Client: What surface does my nanobody cover on this pyridoxamine 5'-phosphate oxidase-like protein from Bacteroides reticulotermitis?

Target: MDSKKIFEKVMKESTQIALASLSTSDEVMKPNVRLMCFYYDFTTKKIYFCTFQNSPKMAEFEKNERVAFTTCPIEEHLAVRVEDAIIQRSSKSAMEVLEEISKKISMFDDIKSGDISNIIPYEISFDKIHLHAEHNYVVDLENS

Starting nanobody: EVQLVESGGGLVQAGGSLRLSCVASGIVSLLEPVAWYRQPPGNERDWVATIFEENVVYADSVKGRFTVSRDNAKNTLYLQMNSLEPEDTATYYCWDGDSEIWGQGTLVTVSS

This is the structural model for those sequences.
């Protein structure tokens, strides 16, 4: 399977990214990381996710647009890592983003049916990726 | 062994209030997502509210009347139900998304 096909598989099947951002408090920059449910749009070539209005992570994104992420692995070790990406509020509606996420995560069927007026969509753009698609190493310390 | 136990159901007149509790036991911590569902007699289970990313999303039918809260020290999820209507009659269930388990349910009957 070539790298393009592996990239497409990871972005279709993975449900979460570990999203790293910078927070600034008392003139100290500190990294912060959390899991975000997402989808990737193959037409726009961007990652989309939602968060809540006035959350602390919104303040981080608004203050420093530079982010990094890795997808949560699928099929053992398949993952996409991006070291340098730009986050901004999305022009897509919150409902539009929630619809796409709900195709992968059924809990979002319920969430999108409720009052979503405080849910804010974000998008992440990036040019370069690191594709982790190596052979698995199995180490059996008991049976060697 | 993991269990969710709902309590606080009963008979109440329309316009009244009830507070439901869901207590997790065993090694379960009520971590997000956690939710309330209800099943009206003879009908399918309906979503009520979910705690997700430190916020609560409510179904439109209960917004403004129901409030979800939690007490982490007691490992307890609450549903405060105000301005109850006969249409709120149902068995109420809590659900823990981390363990993917359901409680046994507590019956709420709202009389006119």
């Amino acid at each position: 399977m070539d790298s393009k096909k592996i990239f497409e598989k990871v972005m279709k099947e993975s449900t979460q990214i570990a999203l790293a951002s910078l927070s600034t408090s008392d003139e100290v920059m500190k990294p912060n990381v959390r899991l975000m449910c997402f989808y990737y749009d193959f037409t726009t070539k961007k990652i989309y996710f939602c968060t809540f209005q006035n959350s602390p992570k919104m303040a981080e994104f608004e203050k420093n647009e530079r982010v990094a992420f890795t997808t949560c692995p699928i099929e053992e070790h398949l993952a996409v890592r991006v070291e340098d990406a730009i986050i901004q509020r999305s022009s897509k509606s919150a409902m539009e983003v929630l619809e796409e996420i709900s195709k992968k995560i059924s809990m979002f069927d319920d969430i999108k049916s409720g009052d979503i007026s405080n849910i804010i969509p974000y998008e992440i753009s990036f040019d370069k990726i690191h594709l982790h698609a190596e052979h698995n190493y199995v180490v059996d310390l008991e049976n060697s | 062994e993991v269990q969710l136990v709902e309590s606080g159901g009963g008979l109440v007149q329309a316009g009244g209030s009830l507070r439901l509790s869901c207590v997790a036991s065993g090694i379960v911590s009520l971590l997000e997502p956690v939710a309330w569902y209800r099943q009206p007699p003879g009908n399918e289970r309906d979503w009520v509210a979910t705690i997700f990313e430190e916020n609560v999303v409510y179904a439109d039918s209960v917004k403004g009347r129901f409030t979800v809260s939690r007490d982490n020290a007691k490992n307890t999820l609450y549903l405060q139900m105000n301005s109850l209507e006969p249409e709120d009659t149902a068995t109420y269930y809590c659900w823990d998304g981390d363990s993917e388990i359901w409680g046994q349910g507590t019956l709420v009957t709202v009389s006119s």

Consultant: It covers a patch of helix, strand and loop. The target's helical Met107 and Ile111 and strand residue Phe52 offer hydrophobic surface, met chiefly by CDR2, while its Lys57, Asp110 and Asp115 offer charges. Numbering is sequential along each chain, not by an antibody scheme. All structures and binding effects here are computed, not measured.

Client: What does F52W do, in CDR2?

Consultant: It is predicted to improve binding, so this design becomes the parent, the best so far. The binder's Phe52 rests against target Phe52, Met107, Phe108 and Ile111. Tryptophan also reaches Cys50 and Ile119, plausibly burying more hydrophobic surface in this setting.

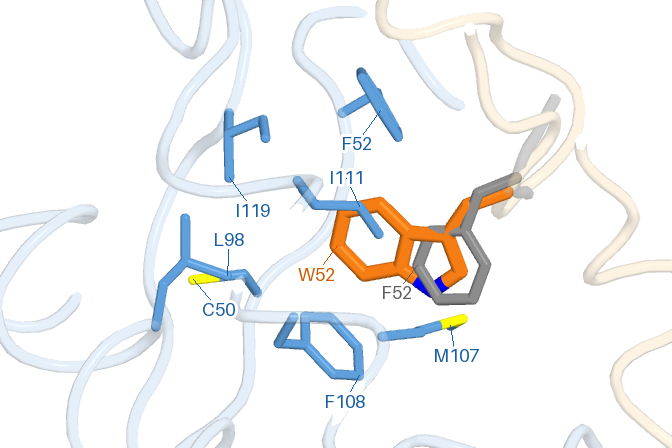
F52W, with the old side chain gray, the new one orange, and target residues including Phe52, Ile111 and Ile119 blue. Each close-up shows one of several predicted models, with close polar atoms joined by dashes; the text counts only contacts that most of the models share.

Client: And N55G+G97W, in CDR2 and CDR3?

Consultant: The pair is predicted to bind better and carries forward. Gly55 only grazes target Phe52, which asparagine leaned on. Trp97 meets target Gln16, Ile105 and Met107, where glycine had no lasting contact. That new surface may outweigh binder Glu53's lost hydrogen bond to target Thr51, but neither swap is tested alone.

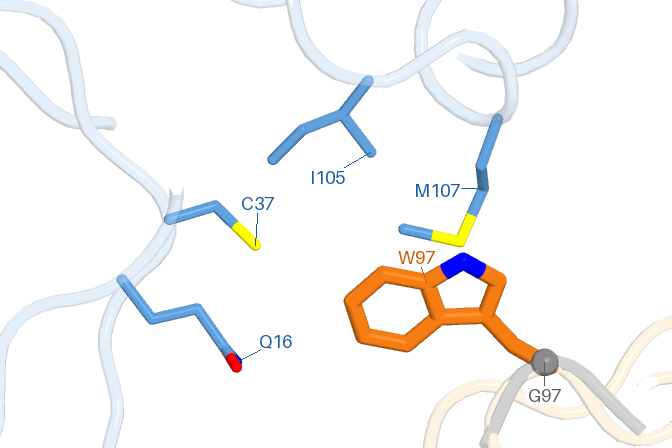
G97W with target Gln16, Cys37, Ile105 and Met107.

Client: What about E53W in CDR2?

Consultant: It is predicted to bind far worse. Glu53 touches target Met36 and Phe52 and forms a salt bridge with Lys57. Tryptophan trades these for Leu35, the binder shifts, and its Trp52 leaves target Cys50 and Ile111. Lost charge and added bulk probably both matter.

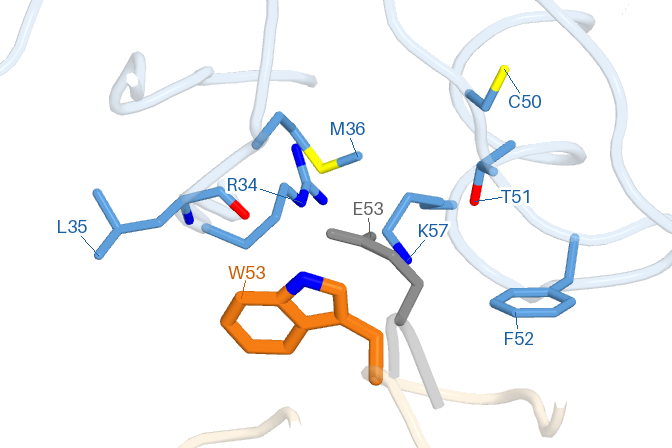
E53W with target Leu35, Met36, Phe52 and Lys57.

Client: How does G55T fare?

Consultant: Binding is predicted to be worse, so glycine stays. Threonine sits more fully against target Phe52, binder Glu53 regains its hydrogen bond to target Thr51, and binder Trp52 reaches target Leu98. These gains don't explain the loss; perhaps the loop needs glycine's backbone freedom.

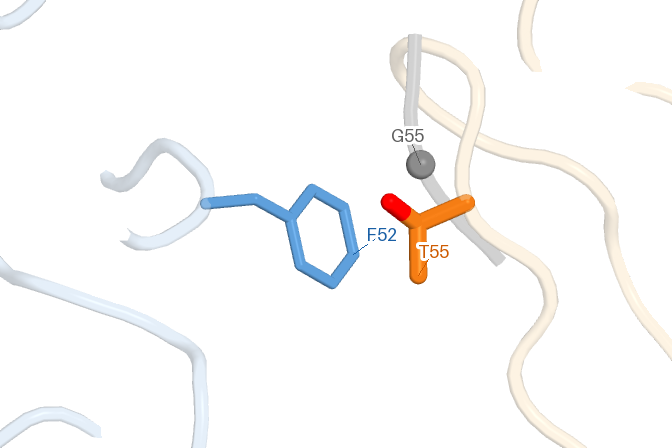
G55T beside target Phe52.

Client: What happens with G55R+Y58R, both in CDR2?

Consultant: Together they are predicted to impair binding greatly. Arg55 meets target Phe52, but Arg58 lacks tyrosine's backbone hydrogen bond with target Asp115. Framework Trp47 and Lys63 lose close contact with target Ile111 and Asp115, respectively. Gains by binder Pro33 and Ala35 apparently cannot compensate.

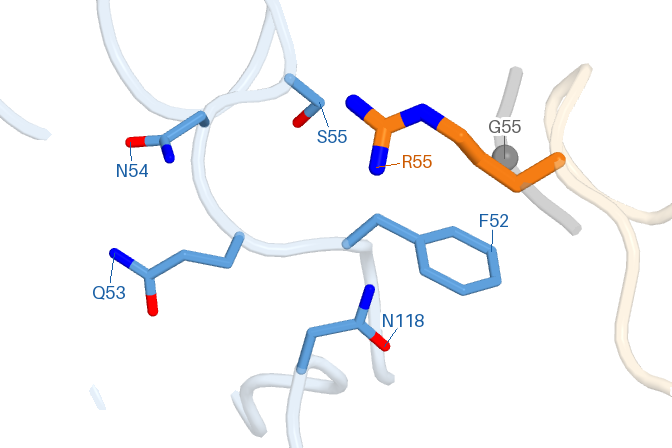
G55R with target Phe52, Gln53, Asn54 and Ser55.

Client: And V56I, also in CDR2?

Consultant: Predicted binding is about the same, and the parent stands. Both side chains merely brush target Phe52, so the extra carbon seems to have little to bury.

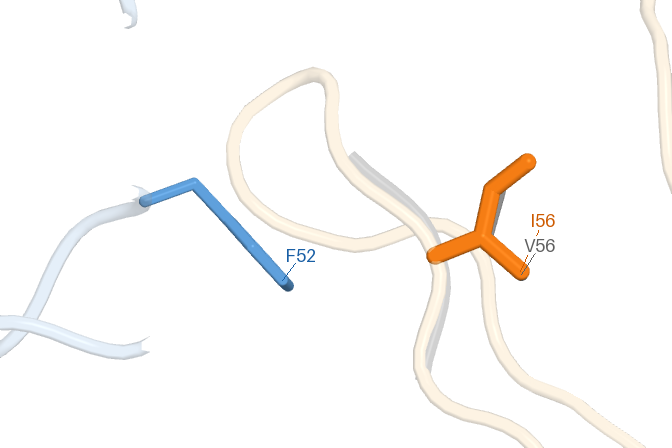
V56I beside target Phe52.

Client: What does V57Y+Y58N do in that loop?

Consultant: It is predicted to bind much worse, with no reliable placement on the target. In the parent, Val57 nestles among target Phe52, Ile111 and Gly114, while Tyr58 bonds to Asp115's backbone. Tyrosine may overcrowd valine's space, though either swap could be responsible.

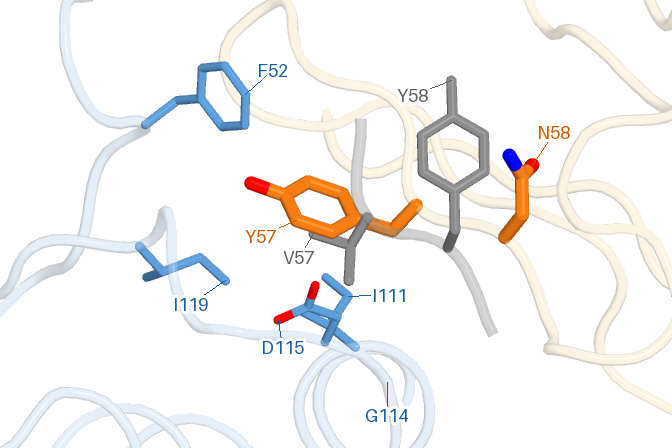
V57Y+Y58N with target Phe52, Ile111, Gly114 and Asp115.

Client: How about W52E+V56H?

Consultant: This pair is predicted to impair binding severely, and its bound position is uncertain. Trp52 lies among target Cys50, Phe52, Phe108, Ile111 and Ile119, where burying a carboxylate should be costly. That is a likelier cause than replacing the peripheral Val56, but the two aren't separated.

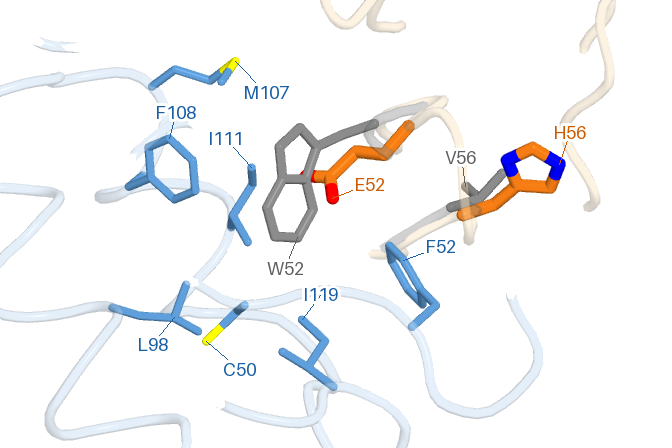
W52E+V56H laid onto the parent's pose, with target Phe52, Phe108, Ile111 and Ile119.

Client: What does G55W give?

Consultant: A design predicted to bind far worse. Where glycine hardly touches the target, Trp55 reaches its Cys50, Thr51, Phe52, Phe108, Ile111 and Ile119. Meanwhile binder Trp52 loses target Cys50, Phe52 and Ile111, so the rings appear to compete for one site.

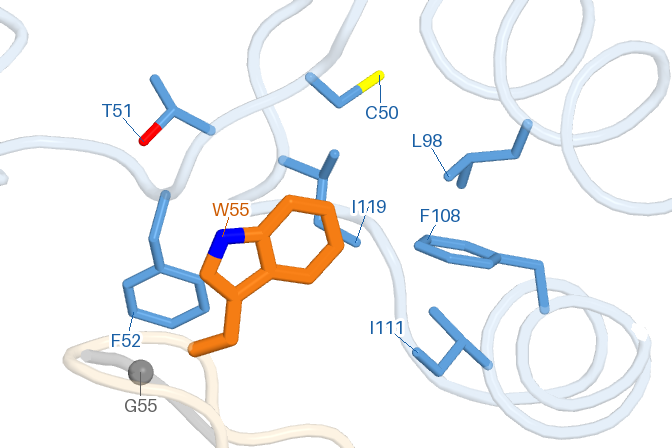
G55W with target Cys50, Phe52, Phe108 and Ile111.

Client: And G55A?

Consultant: Alanine is predicted to impair binding. Its methyl meets target Phe52, and binder Trp95 gains target Met107. Added contact again fails to help, suggesting that even a small side chain disturbs the loop's shape.

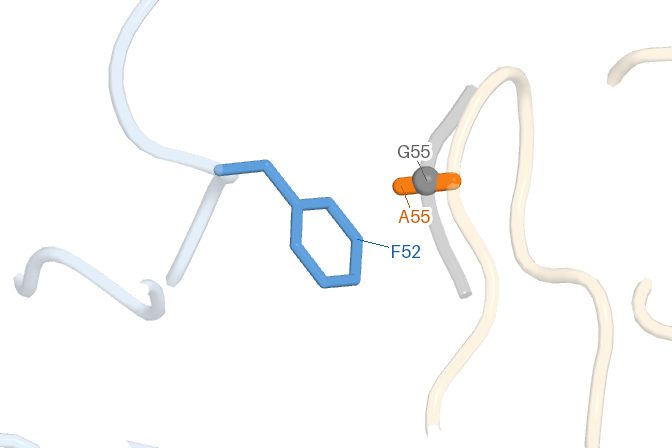
G55A beside target Phe52.

Client: What about G55S?

Consultant: Serine is predicted to bind worse too. It also touches target Phe52 more than glycine does. With polar and nonpolar replacements both losing, backbone geometry is a plausible explanation.

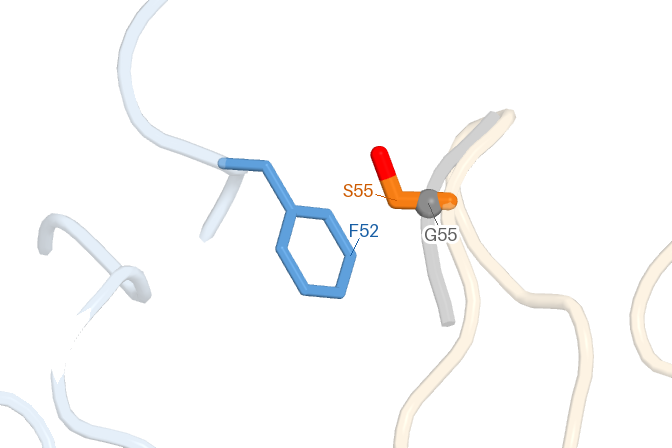
G55S beside target Phe52.

Client: How does the W52F trial come out?

Consultant: It is predicted to improve binding and becomes the parent. The smaller ring keeps target Phe52 and Ile111 but gives up Cys50, Phe108 and Ile119. Binder Glu53 loses its salt bridge to target Lys57, while binder Glu54 hydrogen-bonds to target Ser55 and touches Pro56. This reverses the first swap, but with Gly55 and Trp97 now present, so the preferred ring seems to depend on the rest of the binder.

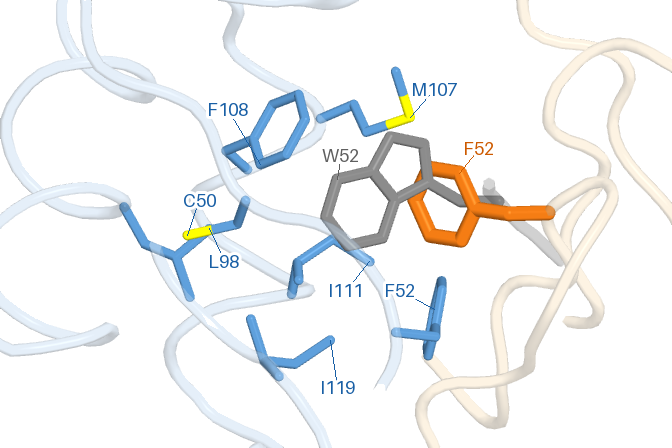
W52F with target Cys50, Phe52, Phe108 and Ile111.

Client: And W97F?

Consultant: Predicted binding is essentially unchanged, so tryptophan remains. In this parent it rests on target Met107; phenylalanine keeps that contact and adds Ile105. Either aromatic ring seems adequate.

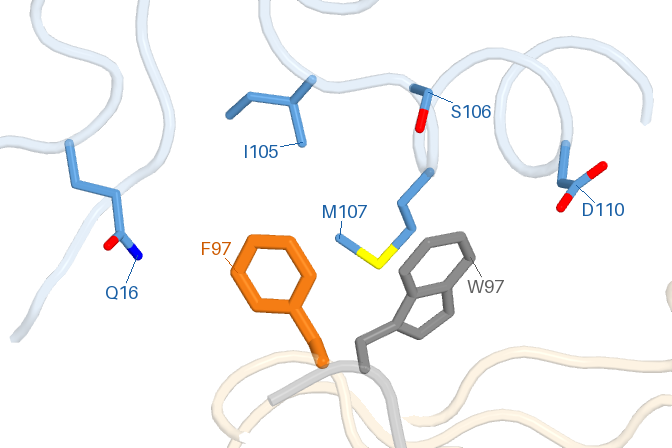
W97F with target Gln16, Ile105 and Met107.

Client: What about L31D+E54D, in CDR1 and CDR2?

Consultant: This design is predicted to bind better and is the new parent. Neither residue at binder position 31 contacts the target steadily. Asp54 keeps glutamate's salt bridge with target Lys57, gives up Pro56 and the hydrogen bond to Ser55, and meets Phe52. Binder Trp97 also regains target Gln16. The shorter acid may fit more snugly, though Asp31 could contribute indirectly.

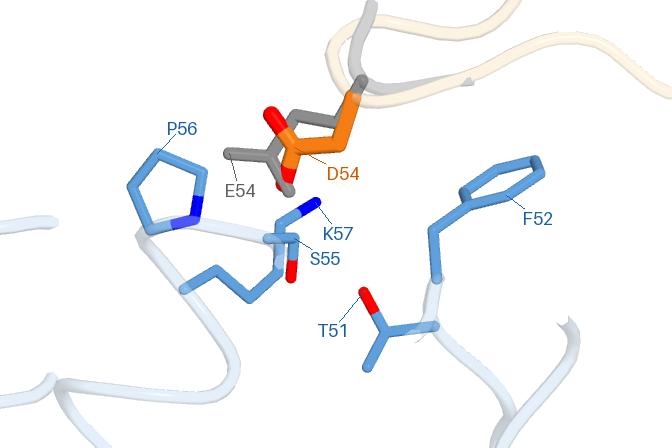
E54D with target Phe52, Ser55, Pro56 and Lys57.

Client: What does V57A+Y58D do?

Consultant: It is predicted to impair binding. Ala57 keeps target Ile111 but loses Phe52 and Gly114, and binder Trp47 also leaves Gly114. Asp58 preserves the backbone bond to target Asp115, yet brings like charges close. Looser packing or repulsion could outweigh gains elsewhere, such as binder Asp54's hydrogen bond to target Thr51.

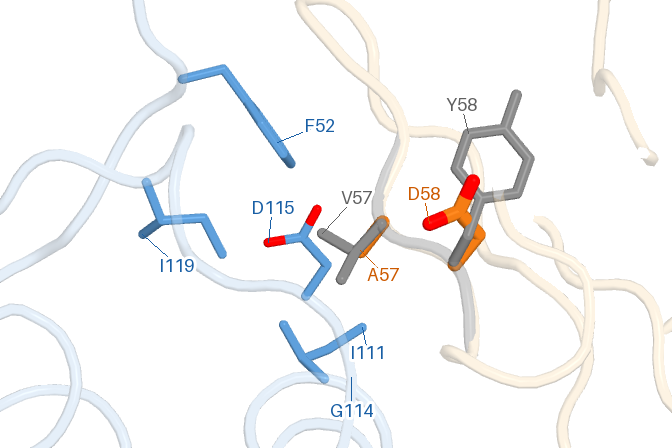
V57A+Y58D with target Phe52, Ile111, Gly114 and Asp115.

Client: And T50Y+D54G, both in CDR2?

Consultant: The result is predicted to bind far worse. Thr50 touches target Ile111; tyrosine adds Met107 and a hydrogen bond to Asp110. However, binder Tyr37 and Tyr58 lose their hydrogen bonds to target Asp110 and Asp115, and Gly54 cannot form the salt bridge with target Lys57. Crowding and lost charge may both contribute.

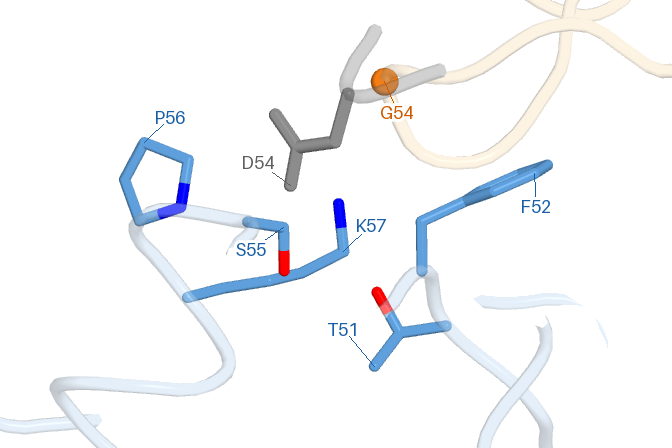
D54G with target Phe52, Ser55 and Lys57.

Client: What about D54P+Y58L?

Consultant: It is predicted to impair binding sharply, with no dependable bound arrangement. Proline removes the acid that pairs with target Lys57 and constrains the loop. Leucine might unsettle the backbone bond Tyr58 makes with target Asp115, but their separate effects are unknown.

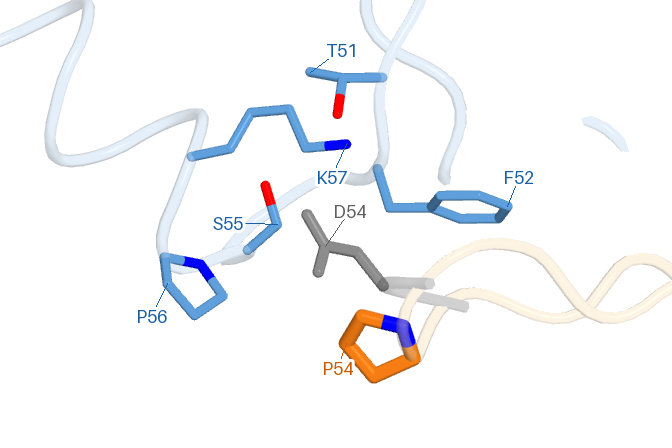
D54P laid onto the parent's pose, with target Phe52, Ser55 and Lys57.

Client: Which design is best overall?

Consultant: The one carrying L31D+E54D+N55G+G97W, with Phe52 restored. It is predicted to bind far better than the start, and its interface is modelled confidently.

Its sequence is: EVQLVESGGGLVQAGGSLRLSCVASGIVSLDEPVAWYRQPPGNERDWVATIFEDGVVYADSVKGRFTVSRDNAKNTLYLQMNSLEPEDTATYYCWDWDSEIWGQGTLVTVSS

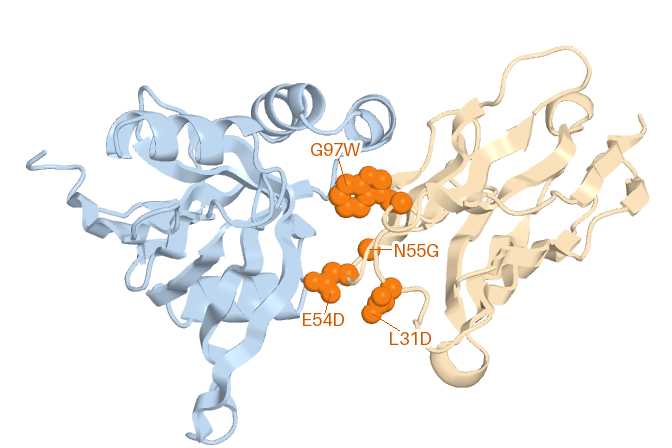
The final complex, target pale blue and binder pale orange, with side chains that differ from the start as orange spheres.

Client: So what does this target want from a binder?

Consultant: The predictions favor an aromatic at binder position 52 and valine at 57, covering target Phe52 and Ile111. Phenylalanine suits position 52 in the later design. They also favor an aromatic at 97 against target Met107, an acid at 54 facing target Lys57, and glycine at 55.

Around these, the preferred design keeps Pro33, Trp47 and Thr50 against the target's helix, Tyr37 bonded to target Asp110, and Tyr58 and Lys63 holding target Asp115.

The predictions discourage tryptophan at 53 and every side chain tried in place of Gly55. Charge at 52, bulk at 50, removing the acid at 54 and changing 57 or 58 also look risky, although that evidence comes from paired swaps. Extra contacts are a poor guide here, especially when they displace existing ones.